# Tuning a nanobody against 4-carboxymuconolactone decarboxylase

The target is a bacterial 4-carboxymuconolactone decarboxylase. Its site is mostly helical and mixes charged, polar and hydrophobic side chains. The binder is a 125-residue nanobody.

Target sequence: MEKDLYEQGLKIRREVVGDAYVDKALNDADSFSLPMQELVTKYCWGDVWARSGLERRDRSLVNLGMIAALNRPDELQAHIRGAINNGVTKDEIREVLLQVAIYCGMPAGLGSFKAARQVFKEMGI

Starting binder: EVQLVESGGGLVQPGGSLRLSCAASGVDLSKYVPGWFRQAPGKGREFVATHLSTSSSSRTNYADSVKGRFTISRDNAGNSVYLQMNSLRAEDTAVYYCLFWPQDIFATSEERYYWGQGTQVTVSS

A model of the two together, with the target as the first chain:
Amino acid sequence: MEKDLYEQGLKIRREVVGDAYVDKALNDADSFSLPMQELVTKYCWGDVWARSGLERRDRSLVNLGMIAALNRPDELQAHIRGAINNGVTKDEIREVLLQVAIYCGMPAGLGSFKAARQVFKEMGI
Amino acid sequence: EVQLVESGGGLVQPGGSLRLSCAASGVDLSKYVPGWFRQAPGKGREFVATHLSTSSSSRTNYADSVKGRFTISRDNAGNSVYLQMNSLRAEDTAVYYCLFWPQDIFATSEERYYWGQGTQVTVSS
């Protein structure tokens, strides 16, 4: 049961954030951080992200909005890269961040645009 | 030094086919997400396709404008990426670039994003 949830989570986590990141996160984990890594893998990725009620890309778009609203620019940038890797367009990302500006405040929206533009510049798109 | 070299472009009639190749040296393709972008005269770079591969799965993603006509593939042993382009249309005329970007979505701005020099595809009667 828990092994199945963990293994499912590990698969989805690798698909969304990349093998290299997951390997580093698990290899670098110590006795303090390992329970958190297990909780992330099992319940974030193995439970919620595995639910069929939204397509993977739709979950990614919802996630961008929430991260932008929480004012977490490093996480936002990472998940923008993940979204682009999975075929989400710059136009779709703009629409999400405009929605954030209206519903979550202009500072969150403007900061999120700055973070996204930095990602696009780094990628050359 | 990392080098990406595209080939296979040329002049083709509408409805024709071309196969683009991207040969990489100095880089481990298994740690990257290869993609193809294109740039028509006077326009920005436009997403065409990506091949996301992890230890557990692989996914291909396509711009809506090329779905069903273009197929991306990769050969990790040969460190190469391909784009099979069928049923070509005049609007497919562009310089096509291969891109390798890090699979790890938490890569910082210090992570290298690699672009090829481009290969011209011209579709005209």
């Amino acid at each position: 049961m828990e092994k199945d949830l963990y293994e499912q989570g590990l698969k989805i986590r690798r698909e969304v954030v990349g093998d290299a990141y997951v390997d580093k996160a698990l290899n670098d984990a110590d006795s303090f951080s390992l329970p958190m890594q297990e909780l992330v893998t099992k319940y974030c990725w193995g439970d919620v992200w595995a639910r069929s009620g939204l397509e993977r890309r739709d979950r990614s778009l919802v996630n961008l909005g929430m991260i932008a609203a929480l004012n977490r620019p490093d996480e936002l940038q990472a998940h923008i890269r993940g979204a682009i890797n999975n075929g989400v367009t710059k136009d779709e990302i703009r629409e999400v961040l405009l929605q954030v500006a209206i519903y979550c405040g202009m500072p969150a929206g403007l900061g999120s645009f700055k973070a996204a533009r930095q990602v696009f510049k780094e990628m050359g798109i | 030094e990392v080098q990406l070299v595209e080939s296979g472009g040329g002049l083709v009639q509408p409805g024709g086919s071309l196969r683009l190749s991207c040969a990489a040296s100095g880089v481990d393709l298994s740690k990257y997400v290869p993609g193809w972008f294109r740039q028509a005269p006077g326009k920005g770079r436009e997403f065409v396709a990506t091949h996301l591969s992890t230890s557990s799965s692989s996914r291909t993603n396509y711009a809506d404008s090329v779905k069903g006509r273009f197929t991306i593939s990769r050969d990790n042993a040969g460190n190469s990426v391909y784009l099979q382009m069928n049923s070509l249309r005049a609007e497919d005329t562009a310089v096509y670039y291969c891109l390798f970007w890090p699979q790890d979505i938490f890569a910082t701005s210090e992570e290298r994003y690699y672009w090829g020099q481009g290969t011209q595809v011209t579709v005209s009667s």

Numbering is sequential along each chain, and residues belong to the binder unless marked as the target's. Initially, CDR2 meets target R14, E15 and D19, CDR3 reaches target V17, Y21, A78 and M123, and the framework touches the target's C-terminal end.

All structures and binding outcomes here are computed, and none has been measured. Each trial changes the parent, the best design so far.

## Trial 1

If built, would the T54S, Q103N, I105M variant beat the parent at binding?

Prediction: Probably not; it would fall far short. In the parent, T54 lies against target R14 and E15, Q103 hydrogen-bonds to the backbone of target D19, and I105 nestles among target V17, A78, H79, R81 and G82. The variant cannot be placed reliably, so its contacts offer no explanation.

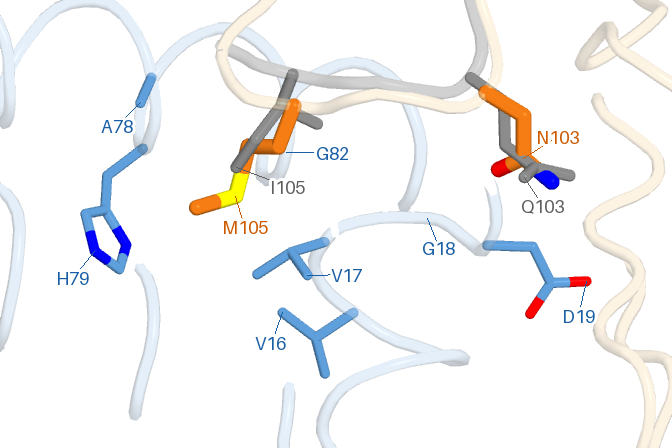
I105M and Q103N, with old side chains gray, new ones orange, and target residues including V17, D19 and A78 blue. Dashes in these pictures mark polar contacts in a single prediction; the text counts only contacts that most of the models share.

## Trial 2

Does the P34A, F106Y variant retain, exceed or fall short of the parent's binding?

Prediction: It exceeds it. In CDR3, Y106 keeps the ring's contacts with target Y21 and A78, leaves target V17 and gains a hydrogen bond to target E75, a natural partner for a hydroxyl. Elsewhere, Q103 gains a backbone bond to target N85, while Y113 loses its bond to target R81. Position 34 in CDR1 makes no lasting contact either way, but could act indirectly. Both changes carry forward.

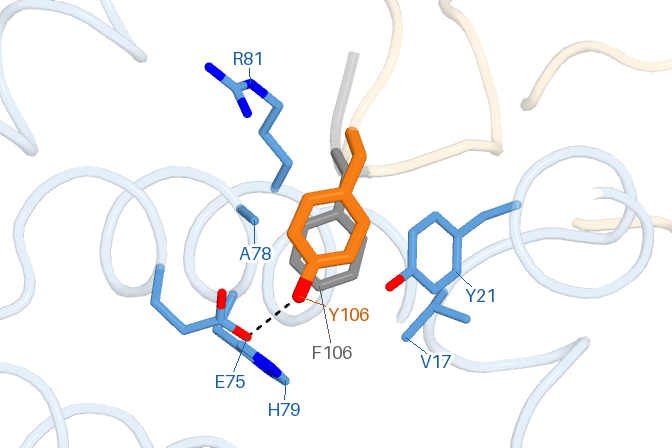
F106Y beside target V17, Y21, E75 and A78.

## Trial 3

Compare the S57K, Y113W variant with the parent: which binds more tightly?

Prediction: The parent does, by a wide margin. Its S57, in CDR2, touches target K11 and hydrogen-bonds to target E15, while Y113, in CDR3, rests on target E122 and M123. The variant's position is uncertain, but lysine might repel target K11, and tryptophan might be too bulky.

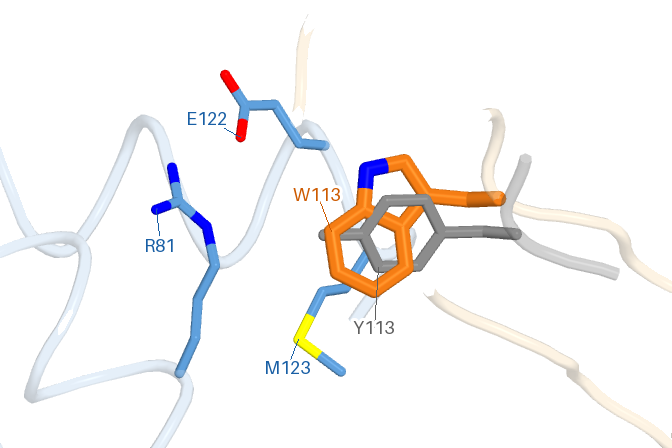
Y113W beside target R81, E122 and M123.

## Trial 4

Do T50G and I105G strengthen the binder's hold?

Prediction: No, binding gets much weaker. T50 in CDR2 only grazes target I84 and N85, whereas I105 is well surrounded and makes backbone hydrogen bonds to target V17 and R81. No dependable complex emerges. Glycine removes side-chain packing and may loosen both loops.

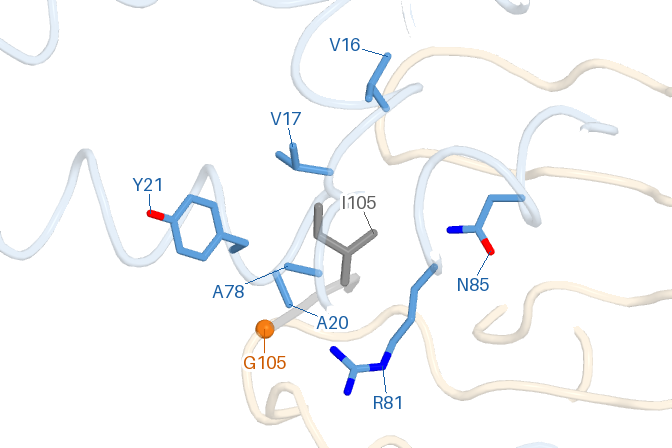
I105G, overlaid on the parent's pose, near target V17, A78 and R81.

## Trial 5

Suppose you could order the S55E, I105P, Y113I variant. Does it bind better or worse than the parent?

Prediction: Far worse. S55 in CDR2 hydrogen-bonds to target D19, which glutamate would probably repel. Proline removes the backbone NH at 105, where the parent pairs with target V17, and isoleucine replaces the ring beside target M123. With no reliable placement, these explanations remain tentative.

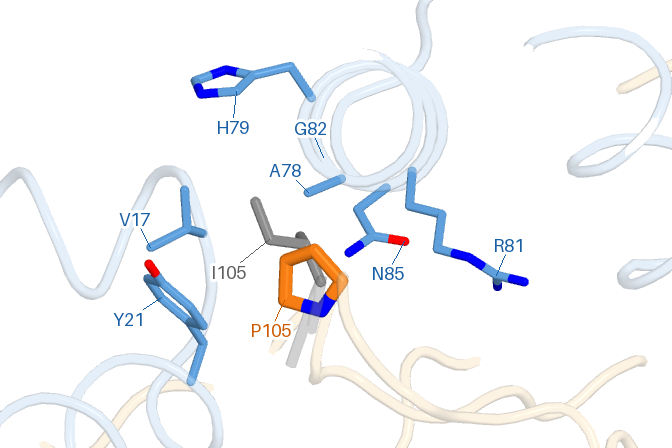
I105P among target V17, A78, R81 and G82.

## Trial 6

Assuming the T54G, W101L variant were built, would it outperform the parent?

Prediction: Probably not; it would bind far more weakly. W101 in CDR3 hydrogen-bonds to target N85 and leans on target M123. Leucine has neither the indole NH nor its broad face, and glycine removes the side chain beside target R14 and E15. Either loss could matter, as the bound arrangement is unresolved.

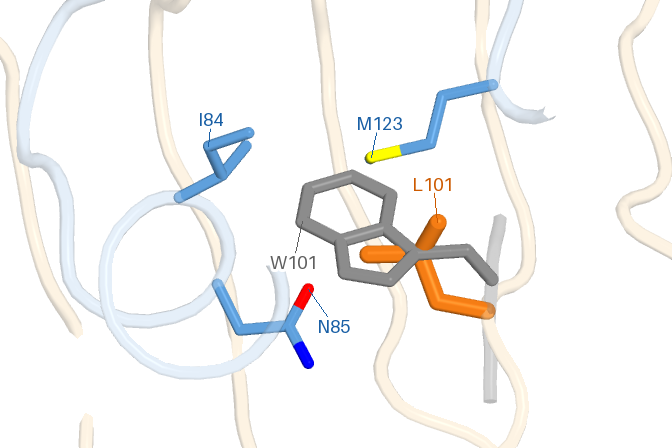
W101L near target I84, N85 and M123.

## Trial 7

Does the L52N, W101R, I105W variant match, exceed or fall short of the parent's binding?

Prediction: It falls far short. L52 in CDR2 originally contacts target E15 and N85. The changes make that position polar, bring a charge toward hydrophobic target M123, and may overfill the space around target V17 and A78. No trustworthy structure distinguishes these effects.

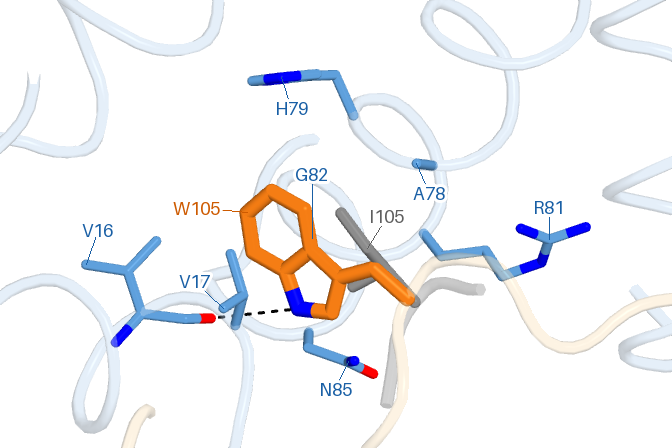
I105W among target V17, A78, H79 and R81.

## Trial 8

Which binds more tightly, the L52F, T54E variant or the parent?

Prediction: The parent, by far. Both CDR2 positions border target E15. Glutamate might repel it despite nearby target R14, and phenylalanine might crowd it, but the variant's docking is too uncertain to tell.

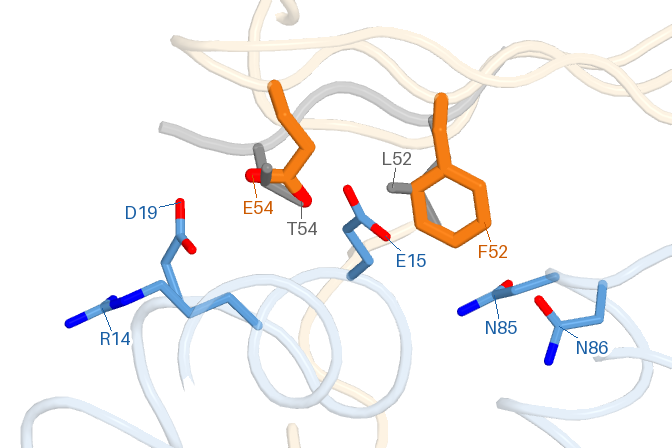
T54E and L52F near target R14, E15 and N85.

## Trial 9

Do T54P and Y106W tighten the binder's grip?

Prediction: No, binding gets weaker. W106 reaches target D74 but gives up the hydrogen bond to target E75. P54 loses touch with target R14 and E15, and S55 and Q103 each lose a bond to target D19. New bonds to the backbones of target R14 and N85 apparently do not compensate.

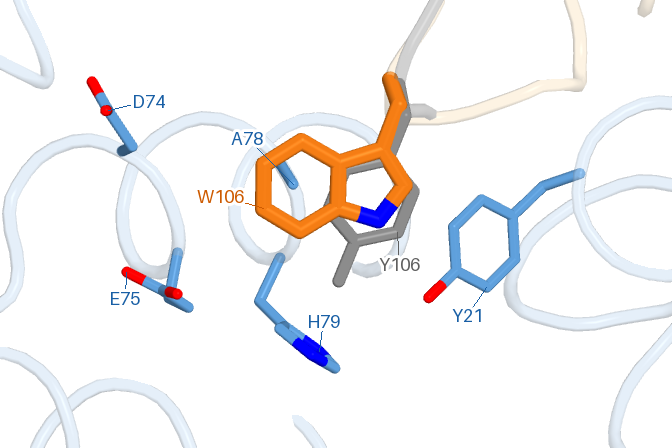
Y106W beside target Y21, D74, E75 and A78.

## Trial 10

You are considering the T50I, W101V variant. Does it bind better or worse than the parent?

Prediction: Worse; binding drops sharply. Isoleucine removes a hydroxyl near target N85. Valine cannot reproduce tryptophan's side-chain bond to that residue and may be too short to reach target M123. No credible complex is available to check either idea.

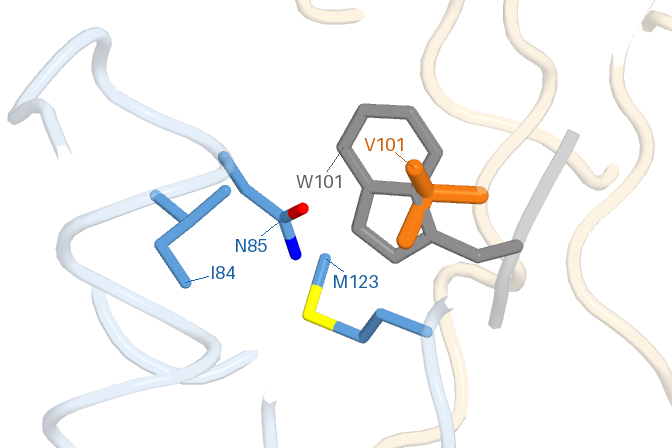
W101V near target I84, N85 and M123.

## Trial 11

If made, would the T54Q, Y106H variant beat the parent?

Prediction: Probably not; its binding would be much weaker. H106 stays against target Y21 and A78 but loses target E75, perhaps for lack of reach. Q54 loses threonine's contacts, and the same two bonds to target D19 disappear as in trial 9, although others form. The repetition suggests that T54 helps seat CDR2.

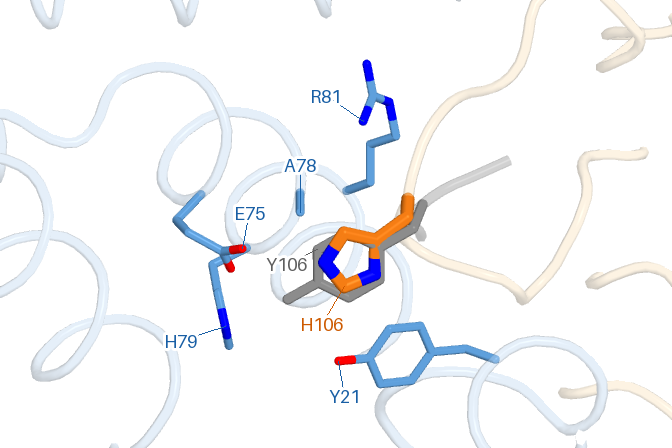
Y106H beside target Y21, E75 and A78.

## Trial 12

Does the S57G, L99I, Y113F variant retain, exceed or fall short of the parent's binding?

Prediction: It falls short by a large margin. G57 loses both the contact with target K11 and the bond to target E15. In CDR3, F113 keeps target M123 but leaves target E122, and I99 loses a faint contact with target M123. The two missing hydroxyls may matter on this charged surface, though neither is tested alone.

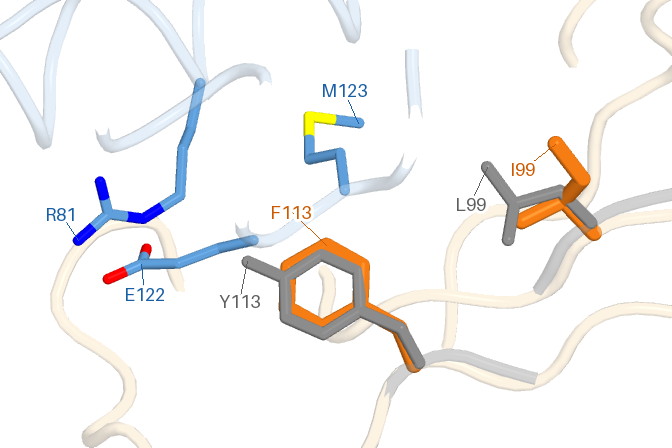
Y113F and L99I near target R81, E122 and M123.

## Trial 13

Compare the L99F, D104N variant with the parent: which binds more tightly?

Prediction: The variant does. F99 has no persistent target contact, and the neutral N104 in CDR3 keeps target Y21 while leaving target A20, so direct contacts do not explain the gain. The loop may settle differently, since I105 regains target G82 and Y113 bonds to target R81 again. Both changes carry forward.

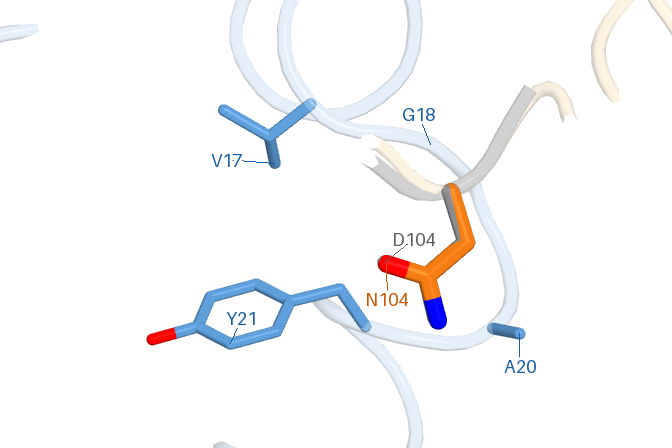
D104N near target V17, G18, A20 and Y21.

## Trial 14

Do R59K and Y106R strengthen the binder's hold?

Prediction: No, it weakens. R106 forms a salt bridge with target E75 but leaves target V17, while I105 loses target H79 and G82. K59 in CDR2 no longer rests against target R56, yet keeps a like charge near it. The lost packing may outweigh the new charge pair.

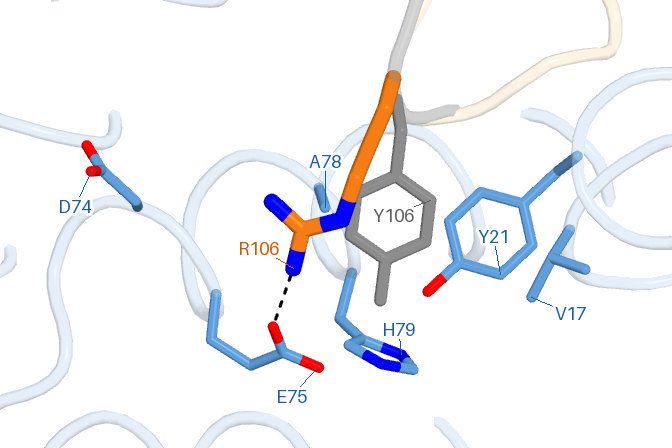
Y106R beside target V17, Y21, E75 and A78.

## Trial 15

Suppose you could order the L52I, N104D, Y106F variant. Does it bind better or worse than the parent?

Prediction: Better; binding improves. I52 keeps target E15 and adds target N85, where T50 also gains packing and a hydrogen bond to the backbone. Isoleucine's branching may suit this spot. The other changes restore starting residues: D104 still touches target Y21, and F106 keeps target Y21 and A78. The bond to target E75 is lost and so appears dispensable here. All three changes carry forward, with their individual shares unknown.

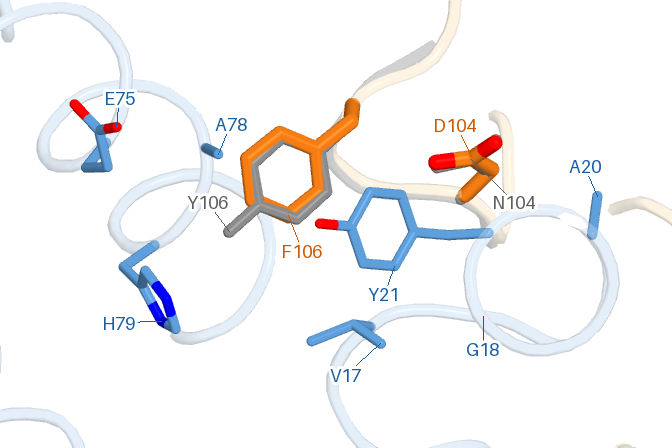
Y106F and N104D near target A20, Y21, E75 and A78.

## Trial 16

Assuming the V33W, S57A, R59K variant were built, would it beat the parent?

Prediction: Probably not; it would bind far less well. In CDR1, W33 adds target V17 and G18 to valine's contact with target N85. However, hydrogen bonds vanish between position 57 and target E15, position 59 and target N86, and the S55 side chain and target D19. Extra bulk seems a poor trade for those polar links.

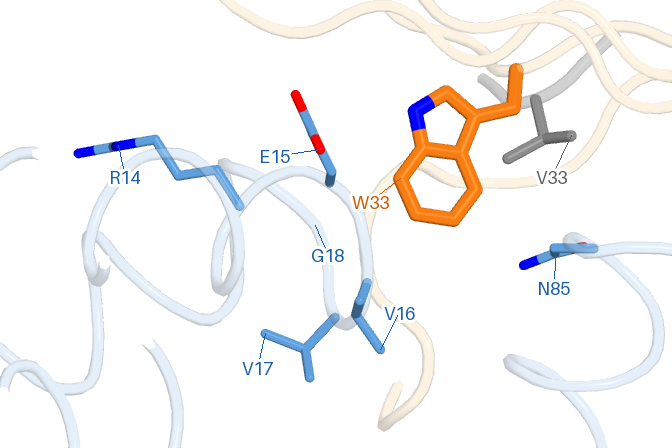
V33W near target V17, G18 and N85.

## Trial 17

Does the V33T, I105D variant match, exceed or fall short of the parent's binding?

Prediction: It falls far short. Threonine roughly preserves valine's shape beside target N85, while aspartate brings a charge to the hydrophobic spot by target V17 and A78. Burying that charge is plausibly costly, although the variant has no convincing placement to confirm it.

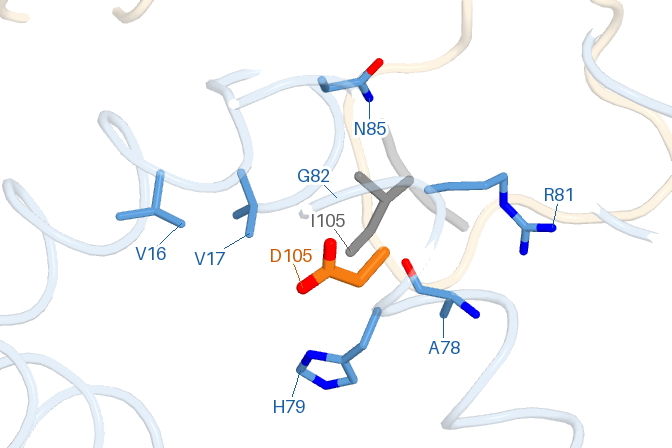
I105D among target V17, A78, R81 and G82.

## What this target wants

The best design comes from trial 15 and is predicted to bind far better than the start. Its net changes are P34A, L52I and L99F.

Final binder: EVQLVESGGGLVQPGGSLRLSCAASGVDLSKYVAGWFRQAPGKGREFVATHISTSSSSRTNYADSVKGRFTISRDNAGNSVYLQMNSLRAEDTAVYYCFFWPQDIFATSEERYYWGQGTQVTVSS

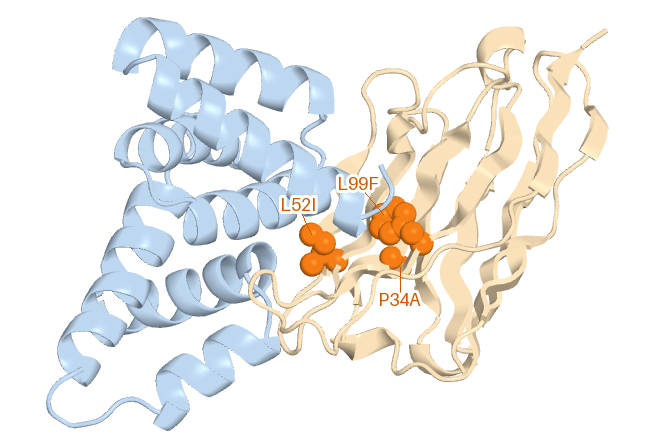
The final complex, with the target pale blue, the binder pale orange and side chains that differ from the start as orange spheres.

Because changes always come in groups, preferences at single positions are inferences. In CDR3, the predictions favor isoleucine at 105, with its backbone bonded to target V17 and R81, and tryptophan at 101 against target M123. They favor phenylalanine or tyrosine at 106 beside target Y21 and A78, and keeping Q103 at target D19 and Y113 at target E122 and M123.

In CDR2, they favor the small hydroxyl residues T54, S55 and S57 along target K11 to D19, with T50 and the branched I52 at target N85 and R59 at target N86. A34 and F99 accompany predicted gains without steady contacts of their own. Framework residues F37, F47, N61 and W115 also meet the target but are never varied.

The predictions disfavor every tested combination that replaces I105, W101, T54, S57 or Y113, and they caution against trading close packing or CDR2 hydrogen bonds for more bulk or a new charge.